The target is an acyltransferase from Butyricimonas, or possibly one domain of it. The site spans several neighbouring strands and their adjoining loops, a surface that mixes aromatic rings, hydroxyl groups, glycines and charged side chains.

Target sequence: MINFRYLIIRILSKIHTLILSNSYNFIGNKTVVYYRSRIINKVKGGITIGNRCLIERTSYEYHAGMPFYTTLLNDGSNSYISIGNNCRLNGVYIHSQDYITIGNNCVMASGISIIDSNAHQVNSLNRLEGRDKAKGITIGNNVWIGLNAIILKDTIIGDNCVISAGSIVKGNFAKNSIIQGNPAVIVGTVGFDNN

The binder is a nanobody, numbered sequentially along its chain, and it starts from this sequence: QVQLQESGGGLVQPGGSLRLSCAASGRISSNSRMSWFRQAPGKEREFVATAIGTGNPTFYADSVQGRFTVSRDNAKNTVYLQMNSLKPEDTAVYYCAIRGVPGYPSSGRYWGQGTQVTVSS

Backbone model:
Amino acid sequence: MINFRYLIIRILSKIHTLILSNSYNFIGNKTVVYYRSRIINKVKGGITIGNRCLIERTSYEYHAGMPFYTTLLNDGSNSYISIGNNCRLNGVYIHSQDYITIGNNCVMASGISIIDSNAHQVNSLNRLEGRDKAKGITIGNNVWIGLNAIILKDTIIGDNCVISAGSIVKGNFAKNSIIQGNPAVIVGTVGFDNN
Amino acid sequence: QVQLQESGGGLVQPGGSLRLSCAASGRISSNSRMSWFRQAPGKEREFVATAIGTGNPTFYADSVQGRFTVSRDNAKNTVYLQMNSLKPEDTAVYYCAIRGVPGYPSSGRYWGQGTQVTVSS
Repeated sequence: MINFRYLIIRILSKIHTLILSNSYNFIGNKTVVYYRSRIINKVKGGITIGNRCLIERTSYEYHAGMPFYTTLLNDGSNSYISIGNNCRLNGVYIHSQDYITIGNNCVMASGISIIDSNAHQVNSLNRLEGRDKAKGITIGNNVWIGLNAIILKDTIIGDNCVISAGSIVKGNFAKNSIIQGNPAVIVGTVGFDNN
Repeated sequence: QVQLQESGGGLVQPGGSLRLSCAASGRISSNSRMSWFRQAPGKEREFVATAIGTGNPTFYADSVQGRFTVSRDNAKNTVYLQMNSLKPEDTAVYYCAIRGVPGYPSSGRYWGQGTQVTVSS
């Protein structure tokens, strides 16, 4: 019963992934984009996803209660989203108007937003006029981003960082950091002695 | 600090070929985009081709599709542009550019100094 349902989802997602691979989007070998996930790209070559990625949303059983499917939105005039190899995204909203770069071997829980613009101007007497200037986001390799975290514009996350659930992240964070809070700060470091 | 060094420009007859190289020094990410742009006299700088390190995808302007091939050697941080079946309208200064380098401003695309390509009979 469970295996049959997974088979249907796999077939639909493989078909979806094939349709998405075109002159606008590059999708690497053995990458699967869940059939309800959205890739919305206004720039030729503007969205690239490496090999062996799972752009998944755990279906109706996701305990975070976050009902949106992964969405990659690239709608700047010369913007891009680049995702490396072996990444797993589980209900993640990524909106680039400048650039958002994610390295290899990253794991992202659901409800995450990664946005390189505030949309409206902060220092304006007229909220309906003009747009905030986007500033790119760089996320390194082997980064783990917890449930419902928000990554804001002009943020750099070094390799191996762990972003705790619910964190609001802006700034430059050195590799091997545990990042937590609002505003998020480094609260510890990642150890590598798995012996 | 990223520095870009182009090479391989020159004078060539129509129908000929040239290979451009651009080496990047400094710290770059495999997910950075290394691109070629060109600027003919009196015209705006225009996109030619892009190579991305992850998965090695390439993208081309319509005017060069099928004639130019971009490739990237990630170990050497070098991008190449093989230009075949060159036409007089390909005459321009060719610039290497890089974007998406960690720690650099979003509006700051890094440019090389350019290399002249002249196609004339």

Every structure and binding outcome here comes from computation, not experiment. Each candidate is made from the parent, the best design so far, and compared with it.

With Asn31 to His in CDR1, and Ile52 to Asp and Gly55 to Val in CDR2, predicted binding is stronger than for the starting design. An uncertain placement gives way to a defined one. His31 rests against target Gly103 and hydrogen-bonds to Asn141, Asp52 hydrogen-bonds to target Ser82, and Val55 lies against target Phe26, Gly50 and Gly84. Glycines leave shallow openings that plausibly suit a compact hydrophobic group, though no edit can be credited individually. This candidate becomes the parent.

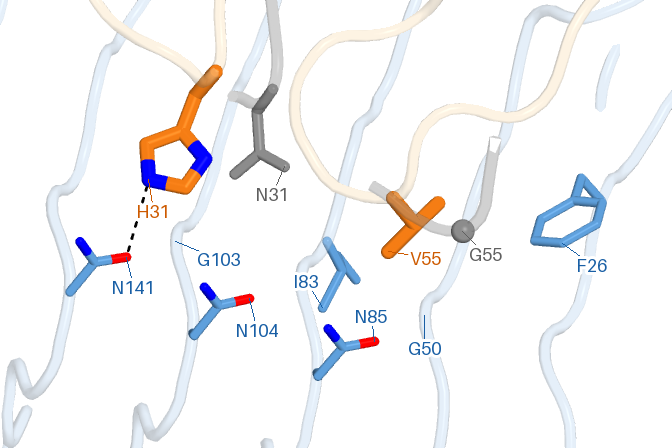
Asn31 to His and Gly55 to Val near target Phe26, Gly50, Gly103 and Asn141, with old side chains gray, new ones orange and target residues blue. Each close-up shows one of several predicted models, with close polar atoms joined by dashes; some don't hold up in repeat predictions, and the text doesn't count them.

Under Phe59 to Tyr in CDR2, modelled binding is worse. The phenylalanine sits against target Phe26, Gly45 and Thr48, whereas the tyrosine candidate cannot be placed reliably. The added hydroxyl may crowd this patch or be buried without a partner. Phe59 stays.

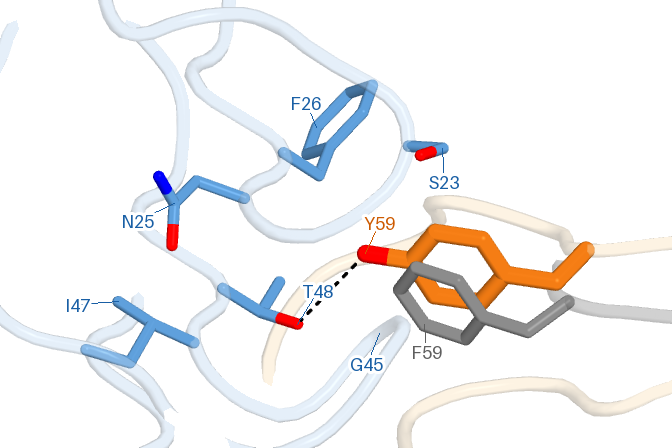
Phe59 to Tyr beside target Phe26, Gly45 and Thr48.

When Arg33 to Ile is applied in CDR1, contact with the target should weaken sharply. Arg33 hydrogen-bonds to the backbone of target Gly45 while lying along Tyr80. Isoleucine is shorter and has no side-chain donor, which probably explains why the model no longer settles on a pose. The edit is dropped.

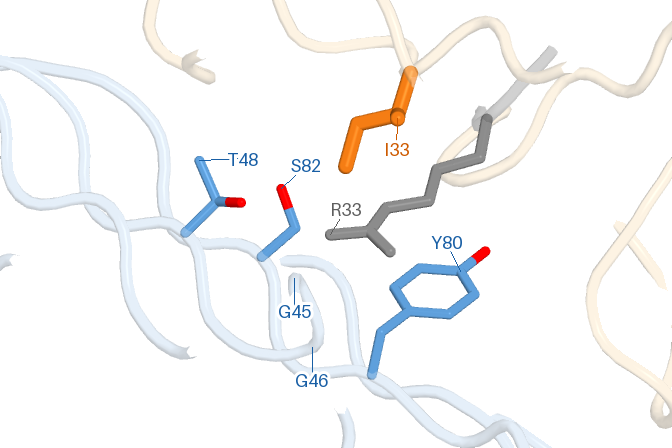
Arg33 to Ile near target Gly45 and Tyr80.

Relative to the parent, Asp52 to Asn together with Gly100 to Phe in CDR3 greatly weakens the predicted association. Asp52 had bonded to target Ser82, and Gly100 had only grazed target Tyr80, Tyr99 and Thr138. No dependable pose remains, so the lost charge and the added bulk cannot be judged separately. Neither edit is kept.

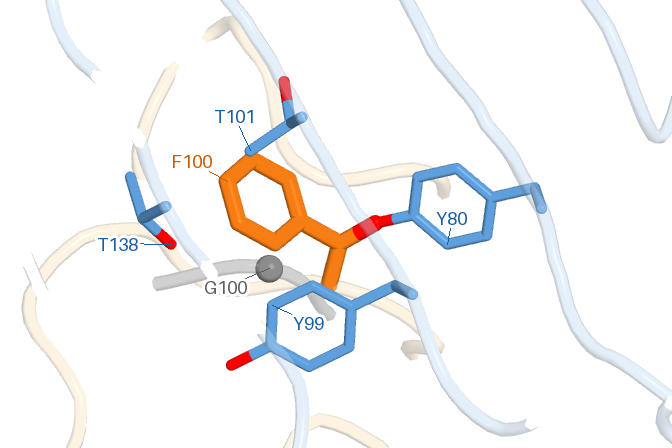
Gly100 to Phe among target Tyr80, Tyr99 and Thr138.

With Gly100 to Asn alone, binding is expected to be weaker than for the parent. The glycine makes little contact, yet replacing it leaves the binder's placement in doubt. Space may be tight here, or the loop may need a backbone conformation that glycine adopts most easily. Gly100 is retained.

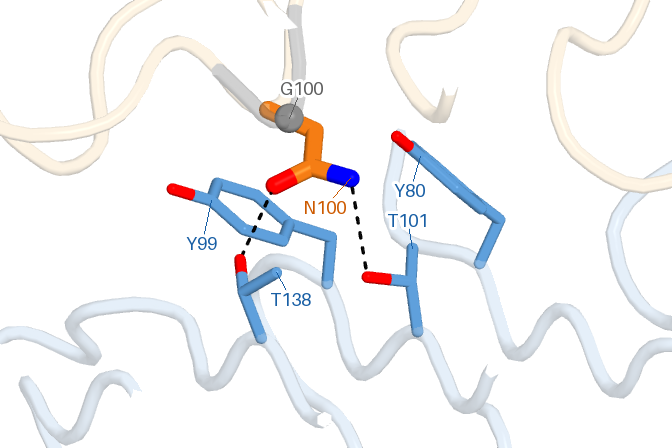
Gly100 to Asn among target Tyr80, Tyr99 and Thr138.

Under Asp52 to Ala, combined with Arg99 to Ile and Ser106 to Ala in CDR3, computed binding is much worse. In the parent, Arg99 forms a salt bridge with target Asp98, bonds to the backbone of Asn78 and Asp98, and leans on Tyr80. Ser106 also bonds to target Asp98 and touches Lys135. None of the replacement side chains can hydrogen-bond, here or at target Ser82, and their combined effect likely unsettles the pose. All are discarded.

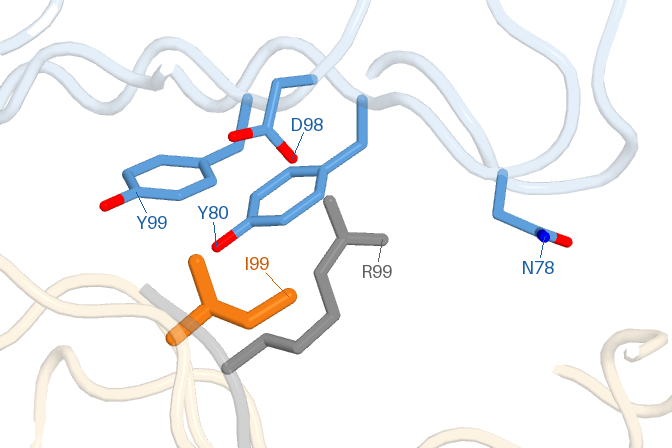
Arg99 to Ile near target Asn78, Tyr80 and Asp98.

When Pro57 to Ala is applied in CDR2, contact with the target should strengthen. Proline touches target Phe26 and Thr48, alanine keeps only Phe26, and binder Thr54 loses its contact with target Gly84. These contacts do not explain the gain, though removing the proline ring may let the loop relax. Ala57 is carried forward.

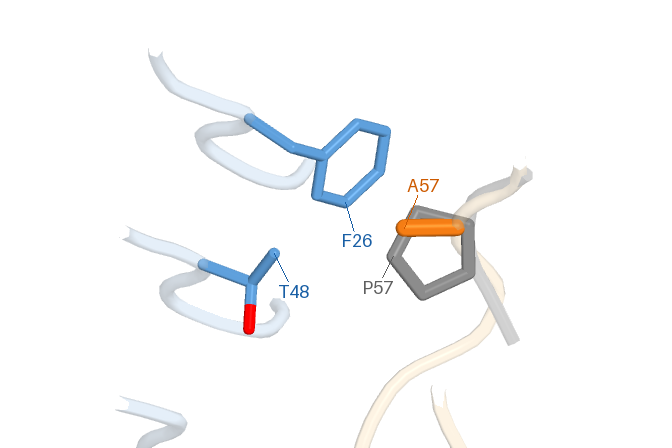
Pro57 to Ala beside target Phe26 and Thr48.

Relative to this new parent, Arg99 to Tyr markedly weakens the modelled association. The ring still meets target Tyr80, but the salt bridge to Asp98 and the bonds to the target backbone disappear, as does the bond from binder Ser106 to Asp98. In this setting, tyrosine apparently fails to replace arginine's polar network. Arg99 remains in the parent.

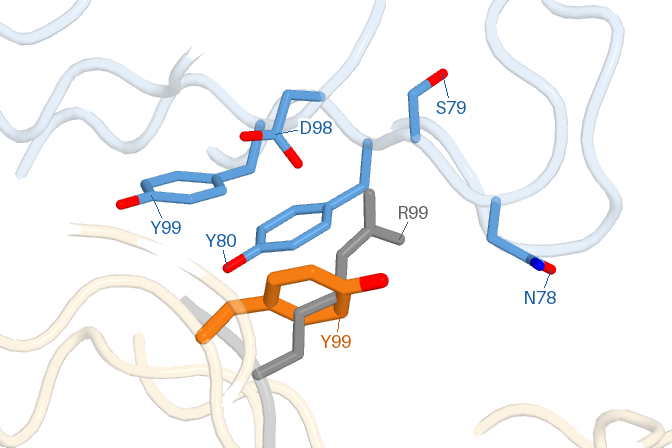
Arg99 to Tyr near target Asn78, Tyr80 and Asp98.

With Thr54 to Ile in CDR2, predicted binding is stronger than for the parent. Threonine lies against target Ser82 and Ile83, while isoleucine meets Ser82 and Thr101. Binder His31 gains a hydrogen bond to target Thr101 and close contact with Thr101 and Thr138, although binder Pro102 parts from target Ile156. The larger nonpolar side chain may help partly by reseating the neighbouring loop. Ile54 is adopted.

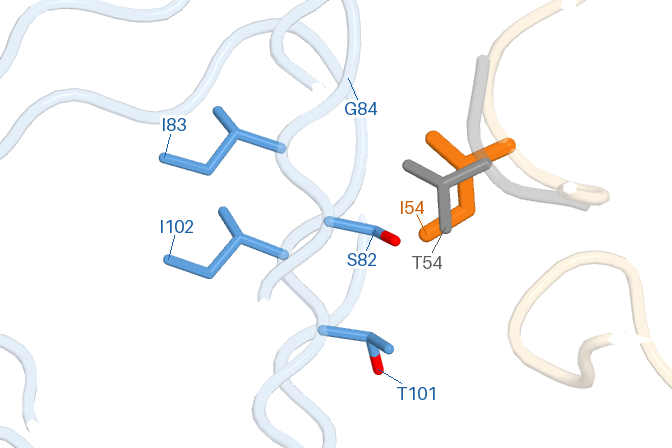
Thr54 to Ile near target Ser82, Ile83 and Thr101.

Under His31 to Asn, with Pro102 to Gly and Ser106 to Gly in CDR3, expected binding is far worse. Asn31 preserves histidine's contacts with target Thr101 and Thr138 but loses the bond from its own backbone to Tyr80. Gly102 gives up proline's contact with target Thr138. Gly106 gains a backbone bond to target Asp154, where serine had no lasting partner. Extra glycines may make the loop too mobile, but the causes are not separable. The parent is unchanged.

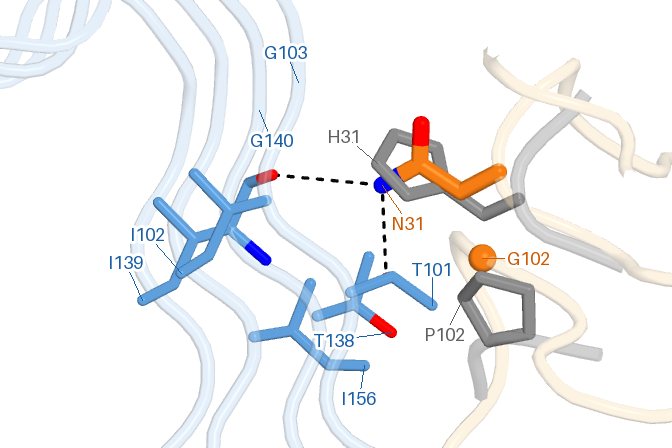
His31 to Asn and Pro102 to Gly near target Thr101, Thr138 and Ile156.

When Phe59 to Leu is applied, contact with the target should weaken. Leucine touches target Lys44 and Gly45 but leaves Phe26 and Thr48. Binder Ala57 picks up target Thr48 as Val55 loses it, the backbone bond from binder Tyr60 to target Lys44 breaks, and Arg99 slips off target Tyr80. Taken with the tyrosine result, this suggests that the patch prefers a flat, wholly nonpolar ring. Phe59 is kept.

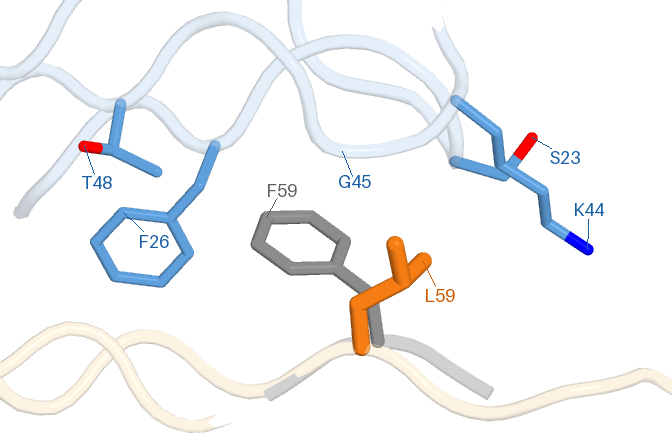
Phe59 to Leu among target Phe26, Lys44, Gly45 and Thr48.

Relative to the parent, Arg33 to Val severely weakens the computed association. As with isoleucine, no trustworthy pose emerges. A short, branched hydrocarbon seems unable to substitute for a chain that both lies along target Tyr80 and reaches the Gly45 backbone. Arg33 stays.

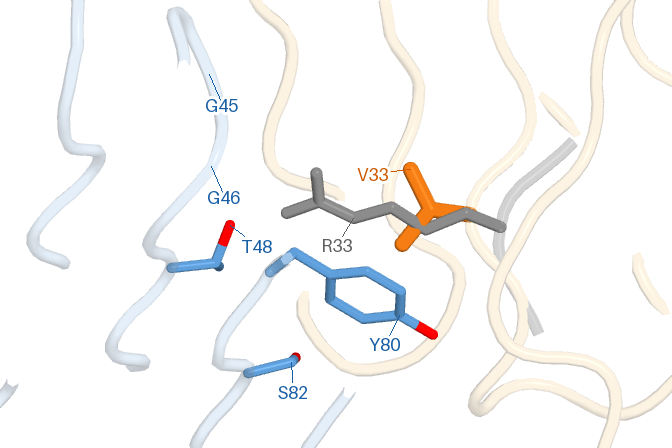
Arg33 to Val near target Gly45 and Tyr80.

With Arg99 to Tyr and Arg109 to Tyr together in CDR3, modelled binding is stronger than for the parent. Binder Tyr99 gives up the salt bridge but hydrogen-bonds to target Asp98, nestles against target Asn78, Asp98 and Tyr99, and bonds through its backbone to Tyr80. Tyr109 rests on target Asn78, which arginine only brushed, and binder Ser107 gains a bond to Asp98. Since Arg99 to Tyr fared badly before, its value appears to depend on context, whether Tyr109, the intervening Ile54 or both. Both edits enter the parent.

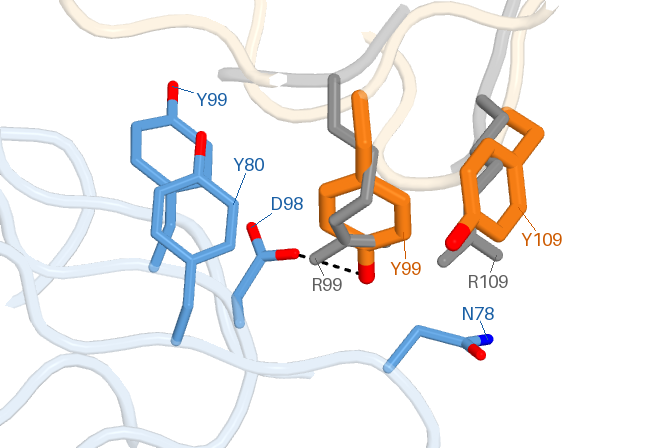
Arg99 to Tyr and Arg109 to Tyr near target Asn78, Tyr80, Asp98 and Tyr99.

Under Gly100 to Met, Ser107 to Leu and Tyr109 to Ser, predicted binding is much worse. Methionine settles against target Tyr99, but Leu107 loses serine's bond to Asp98 and Ser109 loses the ring's contact with Asn78. Binder Tyr99 also leaves target Asn78, and Pro102 leaves Thr138. The new contact evidently does not offset these losses, and the edits are set aside.

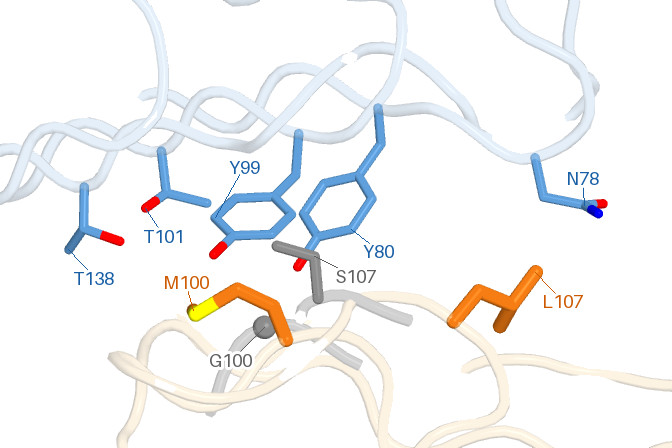
Ser107 to Leu and Gly100 to Met near target Asn78, Tyr99 and Thr138, with the old binder laid onto the new pose.

When Gly100 to Phe and Ser107 to Gly are applied, contact with the target should weaken substantially. Phenylalanine meets target Tyr99 and Thr138, while binder Pro102 again loses Thr138. Gly107 scarcely reaches target Asp98, and binder Ser106 takes over that hydrogen bond. A side chain at position 100 may displace the loop, although the loss of Ser107 could also contribute. Neither edit is retained.

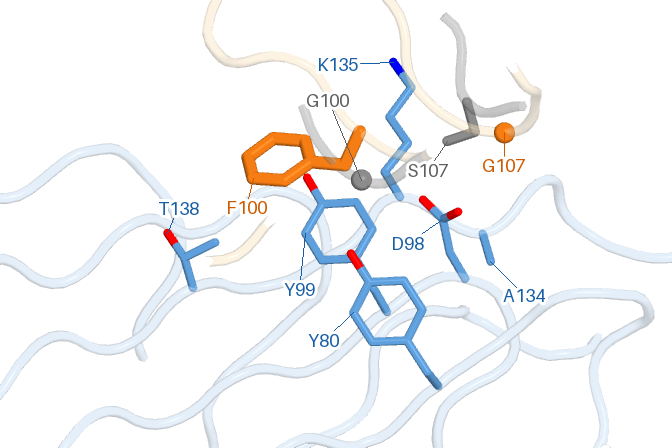
Gly100 to Phe and Ser107 to Gly near target Asp98, Tyr99 and Thr138.

The best design overall carries His31, Asp52, Ile54, Val55, Ala57, Tyr99 and Tyr109. It is predicted to bind far better than the start, with a confidently modelled interface.

Final sequence: QVQLQESGGGLVQPGGSLRLSCAASGRISSHSRMSWFRQAPGKEREFVATADGIVNATFYADSVQGRFTVSRDNAKNTVYLQMNSLKPEDTAVYYCAIYGVPGYPSSGYYWGQGTQVTVSS

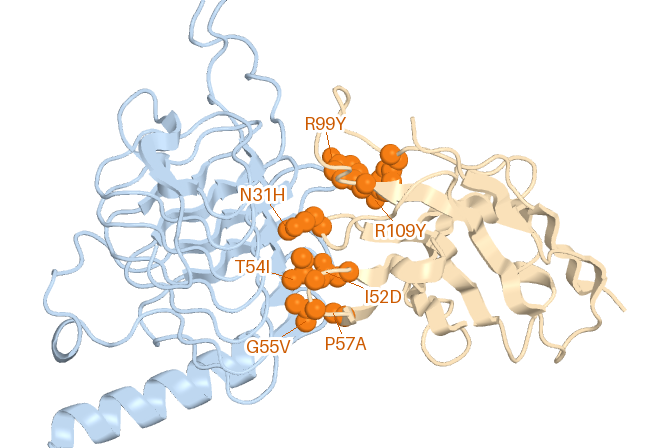
The whole final complex, with the target pale blue, the binder pale orange and side chains that differ from the start shown as orange spheres.

The predictions favor nonpolar CDR2 side chains around target Phe26 and Thr48: phenylalanine at binder position 59, supported by Val55 and a small Ala57, with Ile54 nearby against target Ser82. They favor a long hydrogen-bond donor, arginine, at 33 to span target Tyr80 and Gly45. Binder His31 at target Thr101, Asp52 at Ser82 and Pro102 at Thr138 extend the interface, though none was edited alone. The framework adds the Tyr60 backbone bond and an Asp62 salt bridge, both to target Lys44. Around target Asn78 and Asp98, the preferred arrangement pairs binder Tyr99 with Tyr109 and keeps the Ser107 hydroxyl.

The same predictions argue against short hydrophobic residues at binder position 33, tyrosine or leucine at 59, replacing Gly100, and leaving target Asp98 without polar partners.